Reworking a nanobody against a nuclease-related domain

The target was a nuclease-related domain-containing protein from Bacillaceae.

Target sequence: MIVKERKVPLSILKLRALAHRLPQSHPKIPSIMNELKKREAGFKGESAIDFPLSFLEPKNYFIFHDLRLQDQSRFFQMDTLLVSKKFALIIEVKNIAGSIYFDPHFNQLIRKKEGKETAFPDPIIQVSRQESQLKNWFLKNGFSALPILSLVVISNPQTIIHTSPENRKLHYKVIHRDMLPSNINRIEQSIKNPNIL

Starting nanobody: EVQLAESGGGLVEPGGSLRLSCAASGRITRGTLFGWGRQAPGKQRELVATILSEDFQFYVDSVKGRFTISRDNAKNTVYLQMNSLKPEDTAVYYCNAIEFEPDAPPSQSWGQGTQVTVSS

A model of the two together, with the target as the first chain:
Amino acid sequence: MIVKERKVPLSILKLRALAHRLPQSHPKIPSIMNELKKREAGFKGESAIDFPLSFLEPKNYFIFHDLRLQDQSRFFQMDTLLVSKKFALIIEVKNIAGSIYFDPHFNQLIRKKEGKETAFPDPIIQVSRQESQLKNWFLKNGFSALPILSLVVISNPQTIIHTSPENRKLHYKVIHRDMLPSNINRIEQSIKNPNIL
Amino acid sequence: EVQLAESGGGLVEPGGSLRLSCAASGRITRGTLFGWGRQAPGKQRELVATILSEDFQFYVDSVKGRFTISRDNAKNTVYLQMNSLKPEDTAVYYCNAIEFEPDAPPSQSWGQGTQVTVSS
């Protein structure tokens, strides 16, 4: 069951409004359209898991999109949180093209595209922090017995995922979008039943 | 907003049972999380049970097997059946509701509380 639905971000709505109100000759139109294109691609990437998630049995799973919680005085936001009787699963979606490399030594995500290297923050570090913050929220709200896991989902099917030979377990953490249903099933089968609730 | 009104507290001997009720009114959805918290004297409030649906309940370890949370959607009422009560269960018990908003963090509502006293 979807408890909290995904919404179009306010930043996209504002950029759309600016693009419609300004003359096409306005000097800021090129930058507005470029920023809008980037943000809409990111939102479309995050929404790309909605179809794989639609195969889950609705009575067994509660789904929260764009869930923002407070850990003490700090807010944190999860792209998607999946809750069952056996576990909670944080799903971080990355819409990133090209060839990407997860560097376990420096905890970086390195993209190679058209001969250029760009470094991004490692989403594994992001979801690890979110797991800790969600655990604190669970303790305060009566969910303390529920194990918390996370996945990083690459939404572009043409993206090539690499890592070092010693980091072979990465495929249990970082997956392509279409592998999401099978990985949720793997997680469910790996957790001892029943967690008496 | 959700308004919550608890009832059913009282004095009971160790090993006894009580059933707490929480009448919920206002803006309630299928996604509203209901729960029960308790606060013993000199201690912080702790949530002990949470319910999303009739099939989805969570308990802290100290009450598992003794307490049962349930929900009657037709009456908008949440229950806590407390069995095998111990002196350490003595507390003010509060009904809790968590609502999920589209553009804001979840909001929490608490009732006024009902006293449960387990005394030998």

All structures here came from modeling, and every effect on binding is a computed estimate that no experiment has checked.

The first round made G31S/F58M/Q108E in the nanobody (numbered sequentially along the chain), and this seemed to leave predicted affinity much lower. The variant could not be placed reliably on the target, so only the old contacts offered clues. F58, in CDR2, had rested against the target's F143 and L146, while G31 and Q108 only grazed the target's V3 and N141. Trading a flat ring for flexible methionine may have loosened a hydrophobic contact, though any of the three substitutions could have contributed. The starting design remained the template, the best design so far.

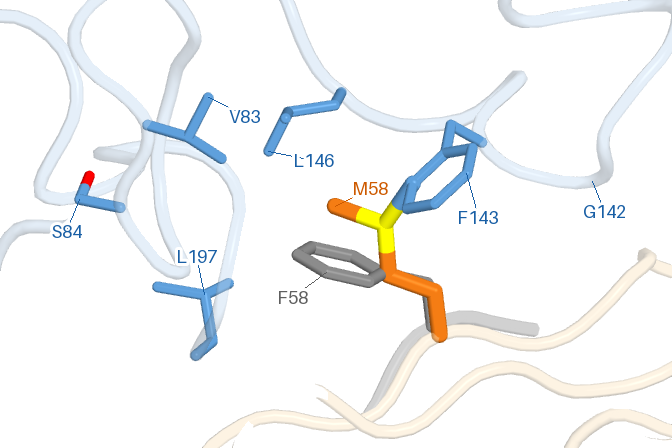
F58M near the target's F143 and L146, with the old side chain in gray, the new one in orange and target residues in blue. The close-ups each come from a single predicted structure, whose polar contacts are dashed; the text goes by what most predictions agree on, which may be fewer bonds.

Once L52F/F56Y/P106N was introduced, the nanobody became a far weaker binder in the model. In CDR2, L52 had leaned on the target's F62, and F56 had lain across N60, F62, S84 and K85. In CDR3, P106 had met the target's L69. Enlarging two neighboring side chains while replacing a rigid proline with polar asparagine could have upset either loop, but no dependable complex emerged to show which.

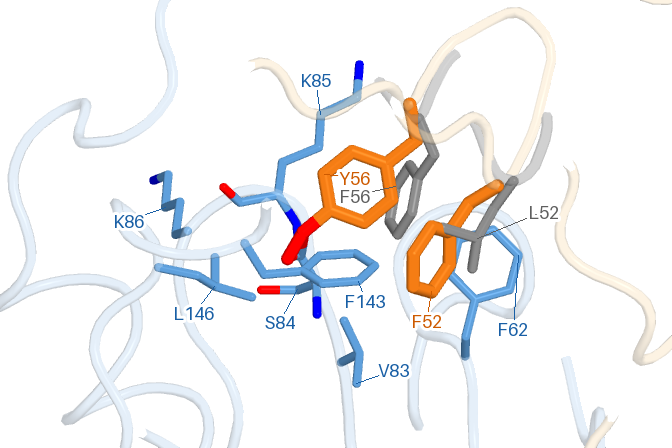
F56Y and L52F with target residues including F62, S84 and K85.

I'd call the next set, T50A/F56Y/P102V, a heavy loser for predicted binding. T50 had touched the target's F143, and P102 had sat against its K7 while making a backbone hydrogen bond to K4. Valine keeps the backbone carbonyl but lacks the ring that may have held it in position. The binding mode again became uncertain. F56Y had now appeared in two poor variants, though never on its own.

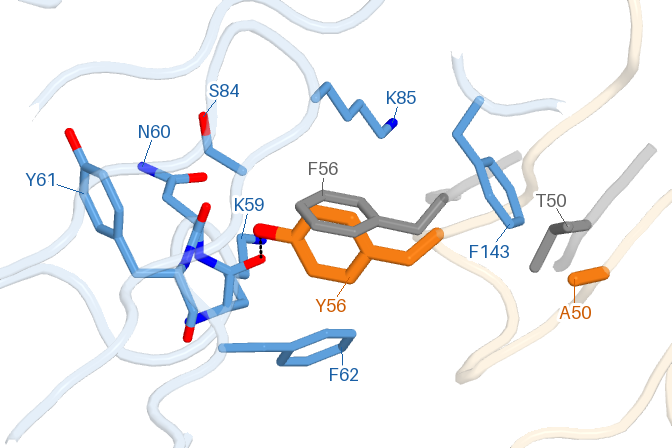
F56Y and T50A with target residues including N60, F62, K85 and F143.

R30K/G31A/L52R also appeared to lower modeled affinity sharply, and left no trustworthy placement. In CDR1, R30 had contacted the target's M1 and G31 had brushed V3. Lysine preserved the charge at 30 and alanine added only a methyl at 31. The more drastic change put charged arginine where leucine had met the target's F62, making L52R a plausible but unproven culprit.

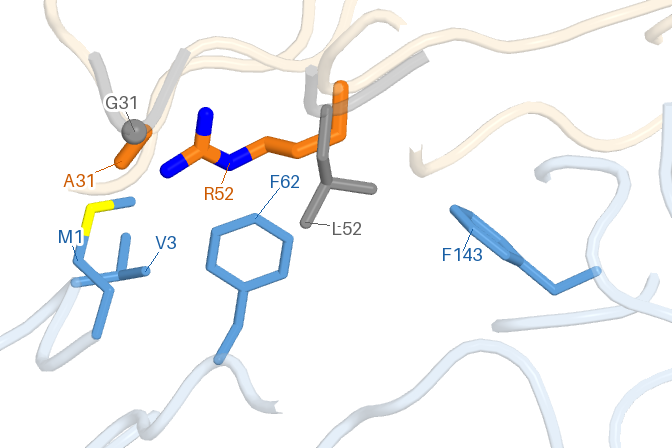
L52R and G31A with the target's M1, V3, F62 and F143.

With T50F/S53I/Q57W in CDR2, the nanobody became a weaker predicted binder. F50 still met the target's F143, I53 turned a glancing contact with F62 into a fuller one, and W57 just reached K85, where glutamine had made no lasting contact. Meanwhile, the nanobody's F56 lost hold of the target's N60. The added bulk may have nudged the loop out of place, offsetting the new hydrophobic contact.

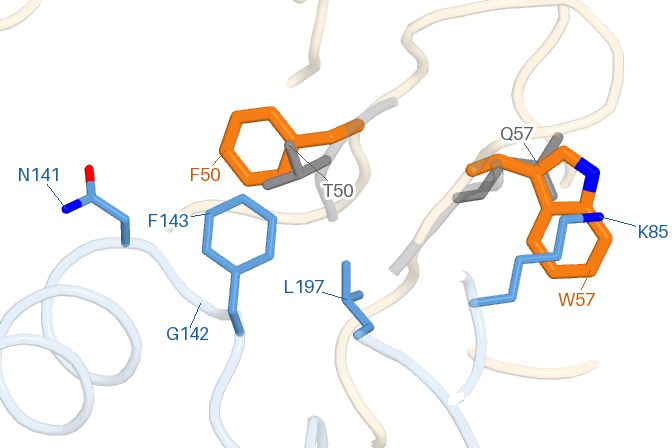
T50F and Q57W with target residues including K85, N141 and F143.

I'd count I98P, made alone in CDR3, a major loss for computed binding. Isoleucine had lain against W137 on a target helix, and with proline the model found no convincing arrangement. Proline offers less reach, removes a backbone NH and restricts the chain, so it could have both spoiled that contact and distorted the base of the loop.

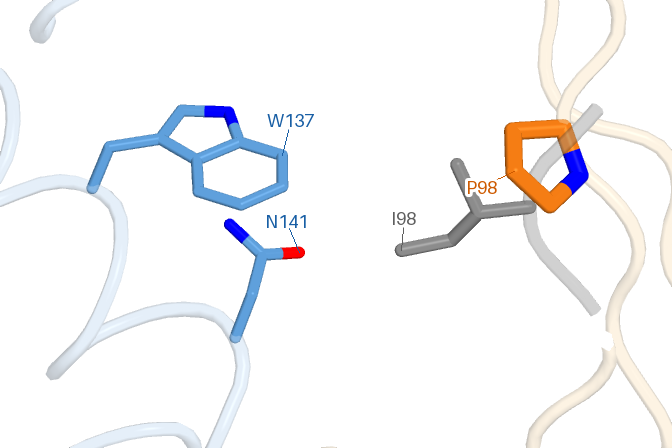
I98P beside the target's W137 and N141.

L52V/Y59A/E101K seemed to leave predicted affinity lower. The shorter V52 still reached the target's F62, and K101 skimmed K4 just as glutamate had, though now with a like charge. A59 faintly touched the target's L197, which the nanobody's Q57 also picked up, while F56 lost its contact with the target's N60. These modest changes did not single out a cause, and the starting design was still the template.

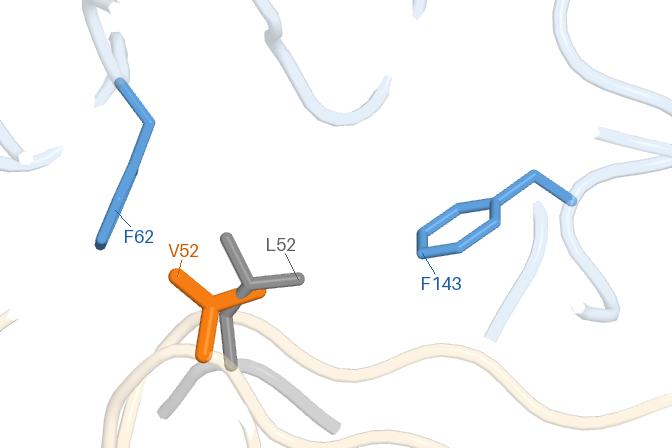
L52V beside the target's F62 and F143.

Once A104G was introduced, the nanobody became a tighter binder in the model. Alanine at this CDR3 position had no persistent contact with the target, and glycine came only fleetingly near its K4 and R68. That hardly explains the gain. Glycine allows backbone angles that alanine disfavors, so it may have let this proline-rich loop settle more comfortably. A104G was carried into the template.

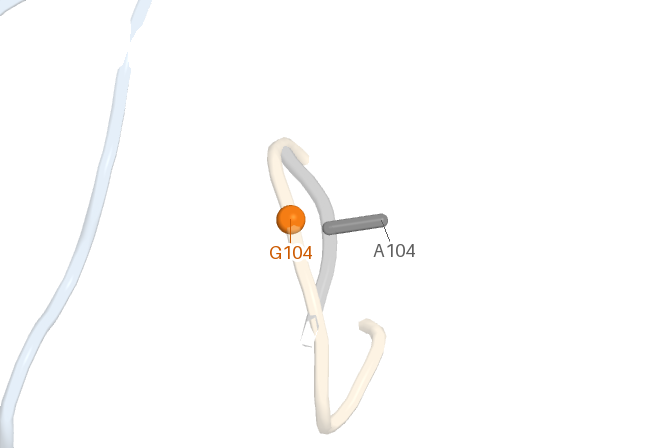
A104G, with no target residue close enough to be drawn.

I'd call L33G/F58G/I98V a big loser for predicted binding. All three substitutions removed hydrophobic material from the interface: L33 had touched the target's F143, F58 had covered F143 and L146, and I98 had met W137. The model could no longer settle on a complex. Stripping two side chains from around the target's F143 was probably costly, although their share could not be separated from that of I98V.

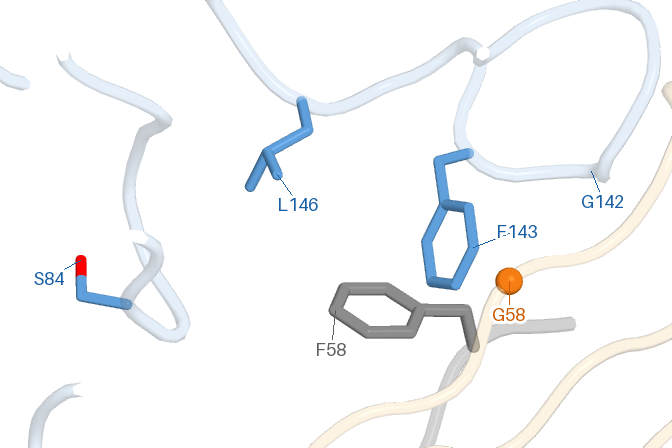
F58G with the target's S84, G142, F143 and L146.

D103Q appeared to leave modeled affinity higher. In the starting design, D103 had formed a salt bridge with the target's K7, but in the template carrying G104 it no longer held any consistent contact. Glutamine brushed K7 only lightly. Perhaps a neutral side chain suited the loop better once the charge had no steady partner, but the contacts gave no firm explanation. D103Q joined A104G in the template.

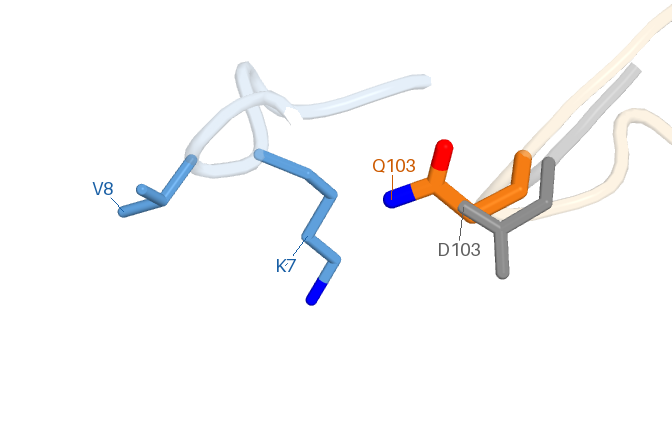
D103Q near the target's K7 and V8.

With T50V alone, the nanobody became a much weaker predicted binder. In the template, T50 hydrogen-bonded to the backbone of the target's N141 and nestled against F143. Valine is nearly the same shape, with a methyl in place of the hydroxyl, yet it lost the bond and kept only a faint touch on F143. The whole nanobody shifted. Its R30, L33 and S53 came away from the target's M1, F143 and F62, respectively, while its F56 and F58 moved onto V83 and its V60 onto G142. The hydroxyl probably anchored the orientation, which would also fit the poor results for the earlier variants with alanine or phenylalanine here.

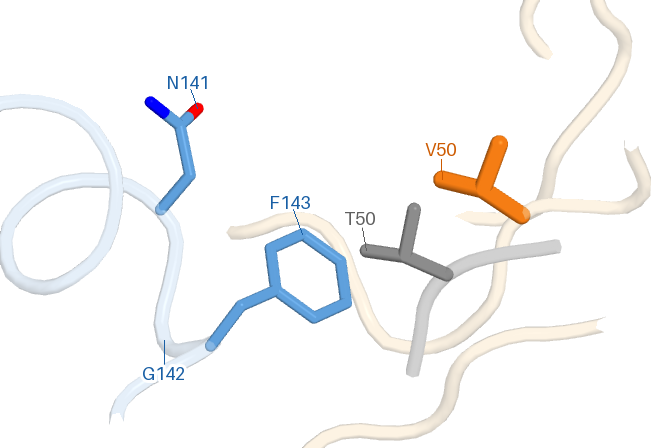
T50V beside the target's N141, G142 and F143.

I'd call L33I/F56I/E99I a winner for computed binding. I33 kept the contact with the target's F143, and position 99 had no sustained target contact before or after. I56 held on to the target's S84 and K85 but gave up N60 and F62. Nearby, the nanobody's L52 gained the target's V83 and F143, and its F58 gained K85. A smaller residue at 56 may have let CDR2 sit closer, or the β-branched isoleucines may have steadied the nanobody's strands. No substitution could take sole credit, and all three entered the template.

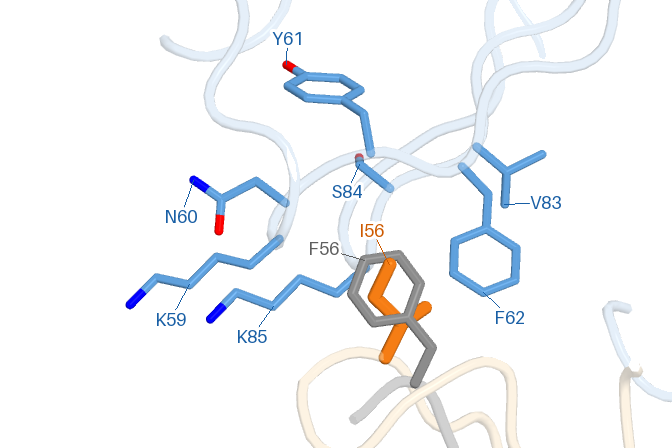
F56I with target residues including N60, F62, S84 and K85.

F100S seemed to leave predicted affinity far lower. This CDR3 phenylalanine had sat among the target's V3, F64 and L67, a thoroughly hydrophobic group. Small, polar serine could not cover the same surface, and the variant had no reliable binding mode. Since it was the only substitution, the result suggested that F100 was a main anchor.

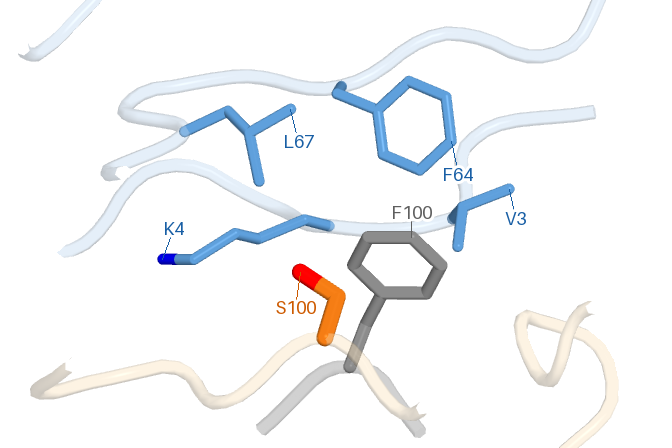
F100S, with the variant laid onto the template's pose, beside the target's V3, K4, F64 and L67.

Once D55Y was introduced, the nanobody was neither a tighter nor a weaker binder in the model, to any clear degree. Aspartate at this CDR2 position had only skirted the target's K59 and K85, whereas tyrosine lay against K59. A ring along a lysine side chain may have been worth about as much as the loose charge attraction it replaced. The template kept D55.

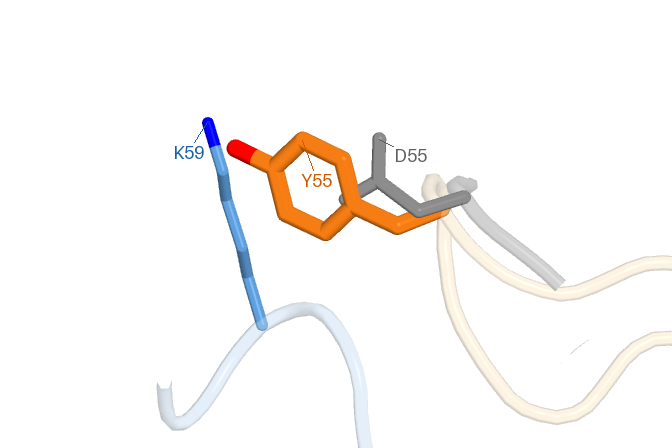
D55Y beside the target's K59.

I'd put L52M/I56V/I98V down as a loser for predicted binding. M52 kept leucine's contacts with the target's F62, V83 and F143 and added F64. V56 retained the target's K85 and exchanged S84 for F62. V98, however, no longer held W137 or N141, both of which isoleucine had reached. Shortening position 98 was a likely source of the loss, consistent with the earlier valine and proline variants, though it was not isolated here.

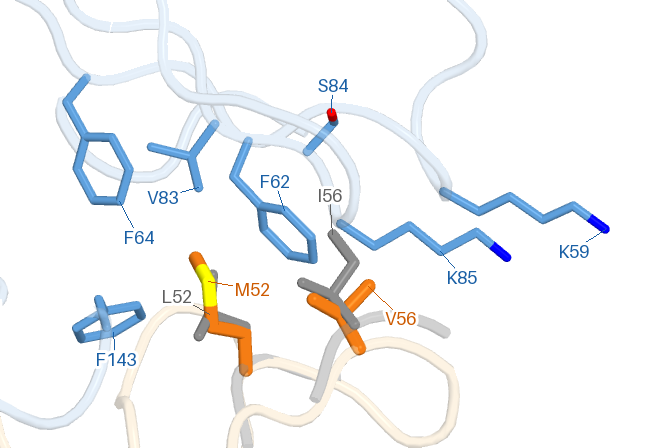
L52M and I56V with target residues including F62, F64, V83, K85 and F143.

L52Y on its own appeared to reduce modeled affinity greatly. Tyrosine touched the same target residues as leucine, F62, V83 and F143, but other parts of the interface let go: the nanobody's I33 lost F143, I56 lost K85 and I98 lost N141. The larger ring probably acted as a wedge, keeping its own contacts while holding its neighbors off the target. The template kept L52.

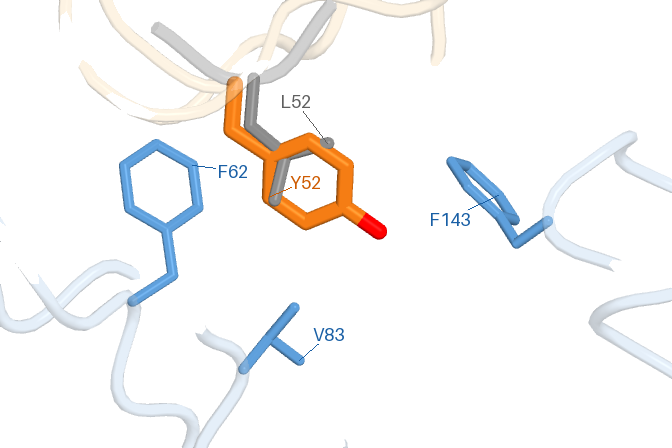
L52Y among the target's F62, V83 and F143.

The best design was therefore the template carrying L33I/F56I/E99I/D103Q/A104G. It was predicted to bind far better than the starting nanobody, with a confidently modeled interface.

Final nanobody: EVQLAESGGGLVEPGGSLRLSCAASGRITRGTIFGWGRQAPGKQRELVATILSEDIQFYVDSVKGRFTISRDNAKNTVYLQMNSLKPEDTAVYYCNAIIFEPQGPPSQSWGQGTQVTVSS

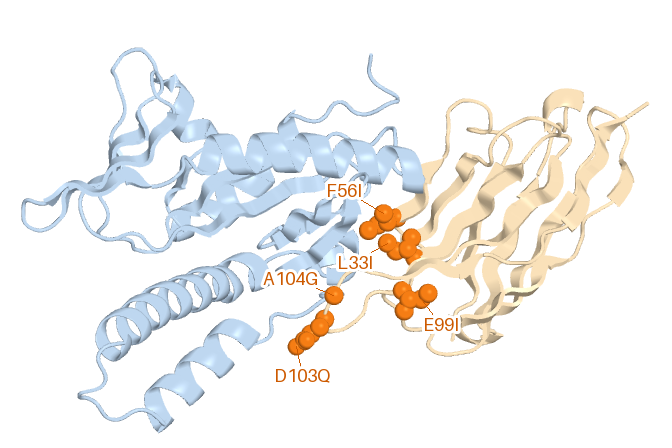
The whole final complex, with the target in pale blue, the nanobody in pale orange and side chains that differ from the start as orange spheres.

For this target, the predictions favor closely fitted hydrophobic side chains in two areas. Around the target's F62, V83, F143 and L146, they favor I33, L52 and F58 on the nanobody, with I56 alongside at the target's S84 and K85. In CDR3, they favor a large hydrophobic residue like F100 against the target's V3, F64 and L67, and isoleucine at 98 to reach W137 and N141. The clearest polar preference is threonine at 50, for its hydrogen bond to the target's N141 backbone. The final model also bonded the nanobody's Q108 to N141 and its P102 backbone to K4, and set P105 against the target's R68 and F75 and P106 against L69, though none of those positions was tested alone.

At the CDR3 tip, the predictions favor glycine at 104 and, with it, neutral glutamine at 103, while position 55 accepts either aspartate or tyrosine. They argue against removing the hydroxyl at 50, crowding 52 with an aromatic ring, shortening 98 or putting proline there, and making 100 small and polar. More tentatively, since the evidence came from combined substitutions, they also discourage giving up the ring at 58, placing a charge at 52 or using tyrosine at 56.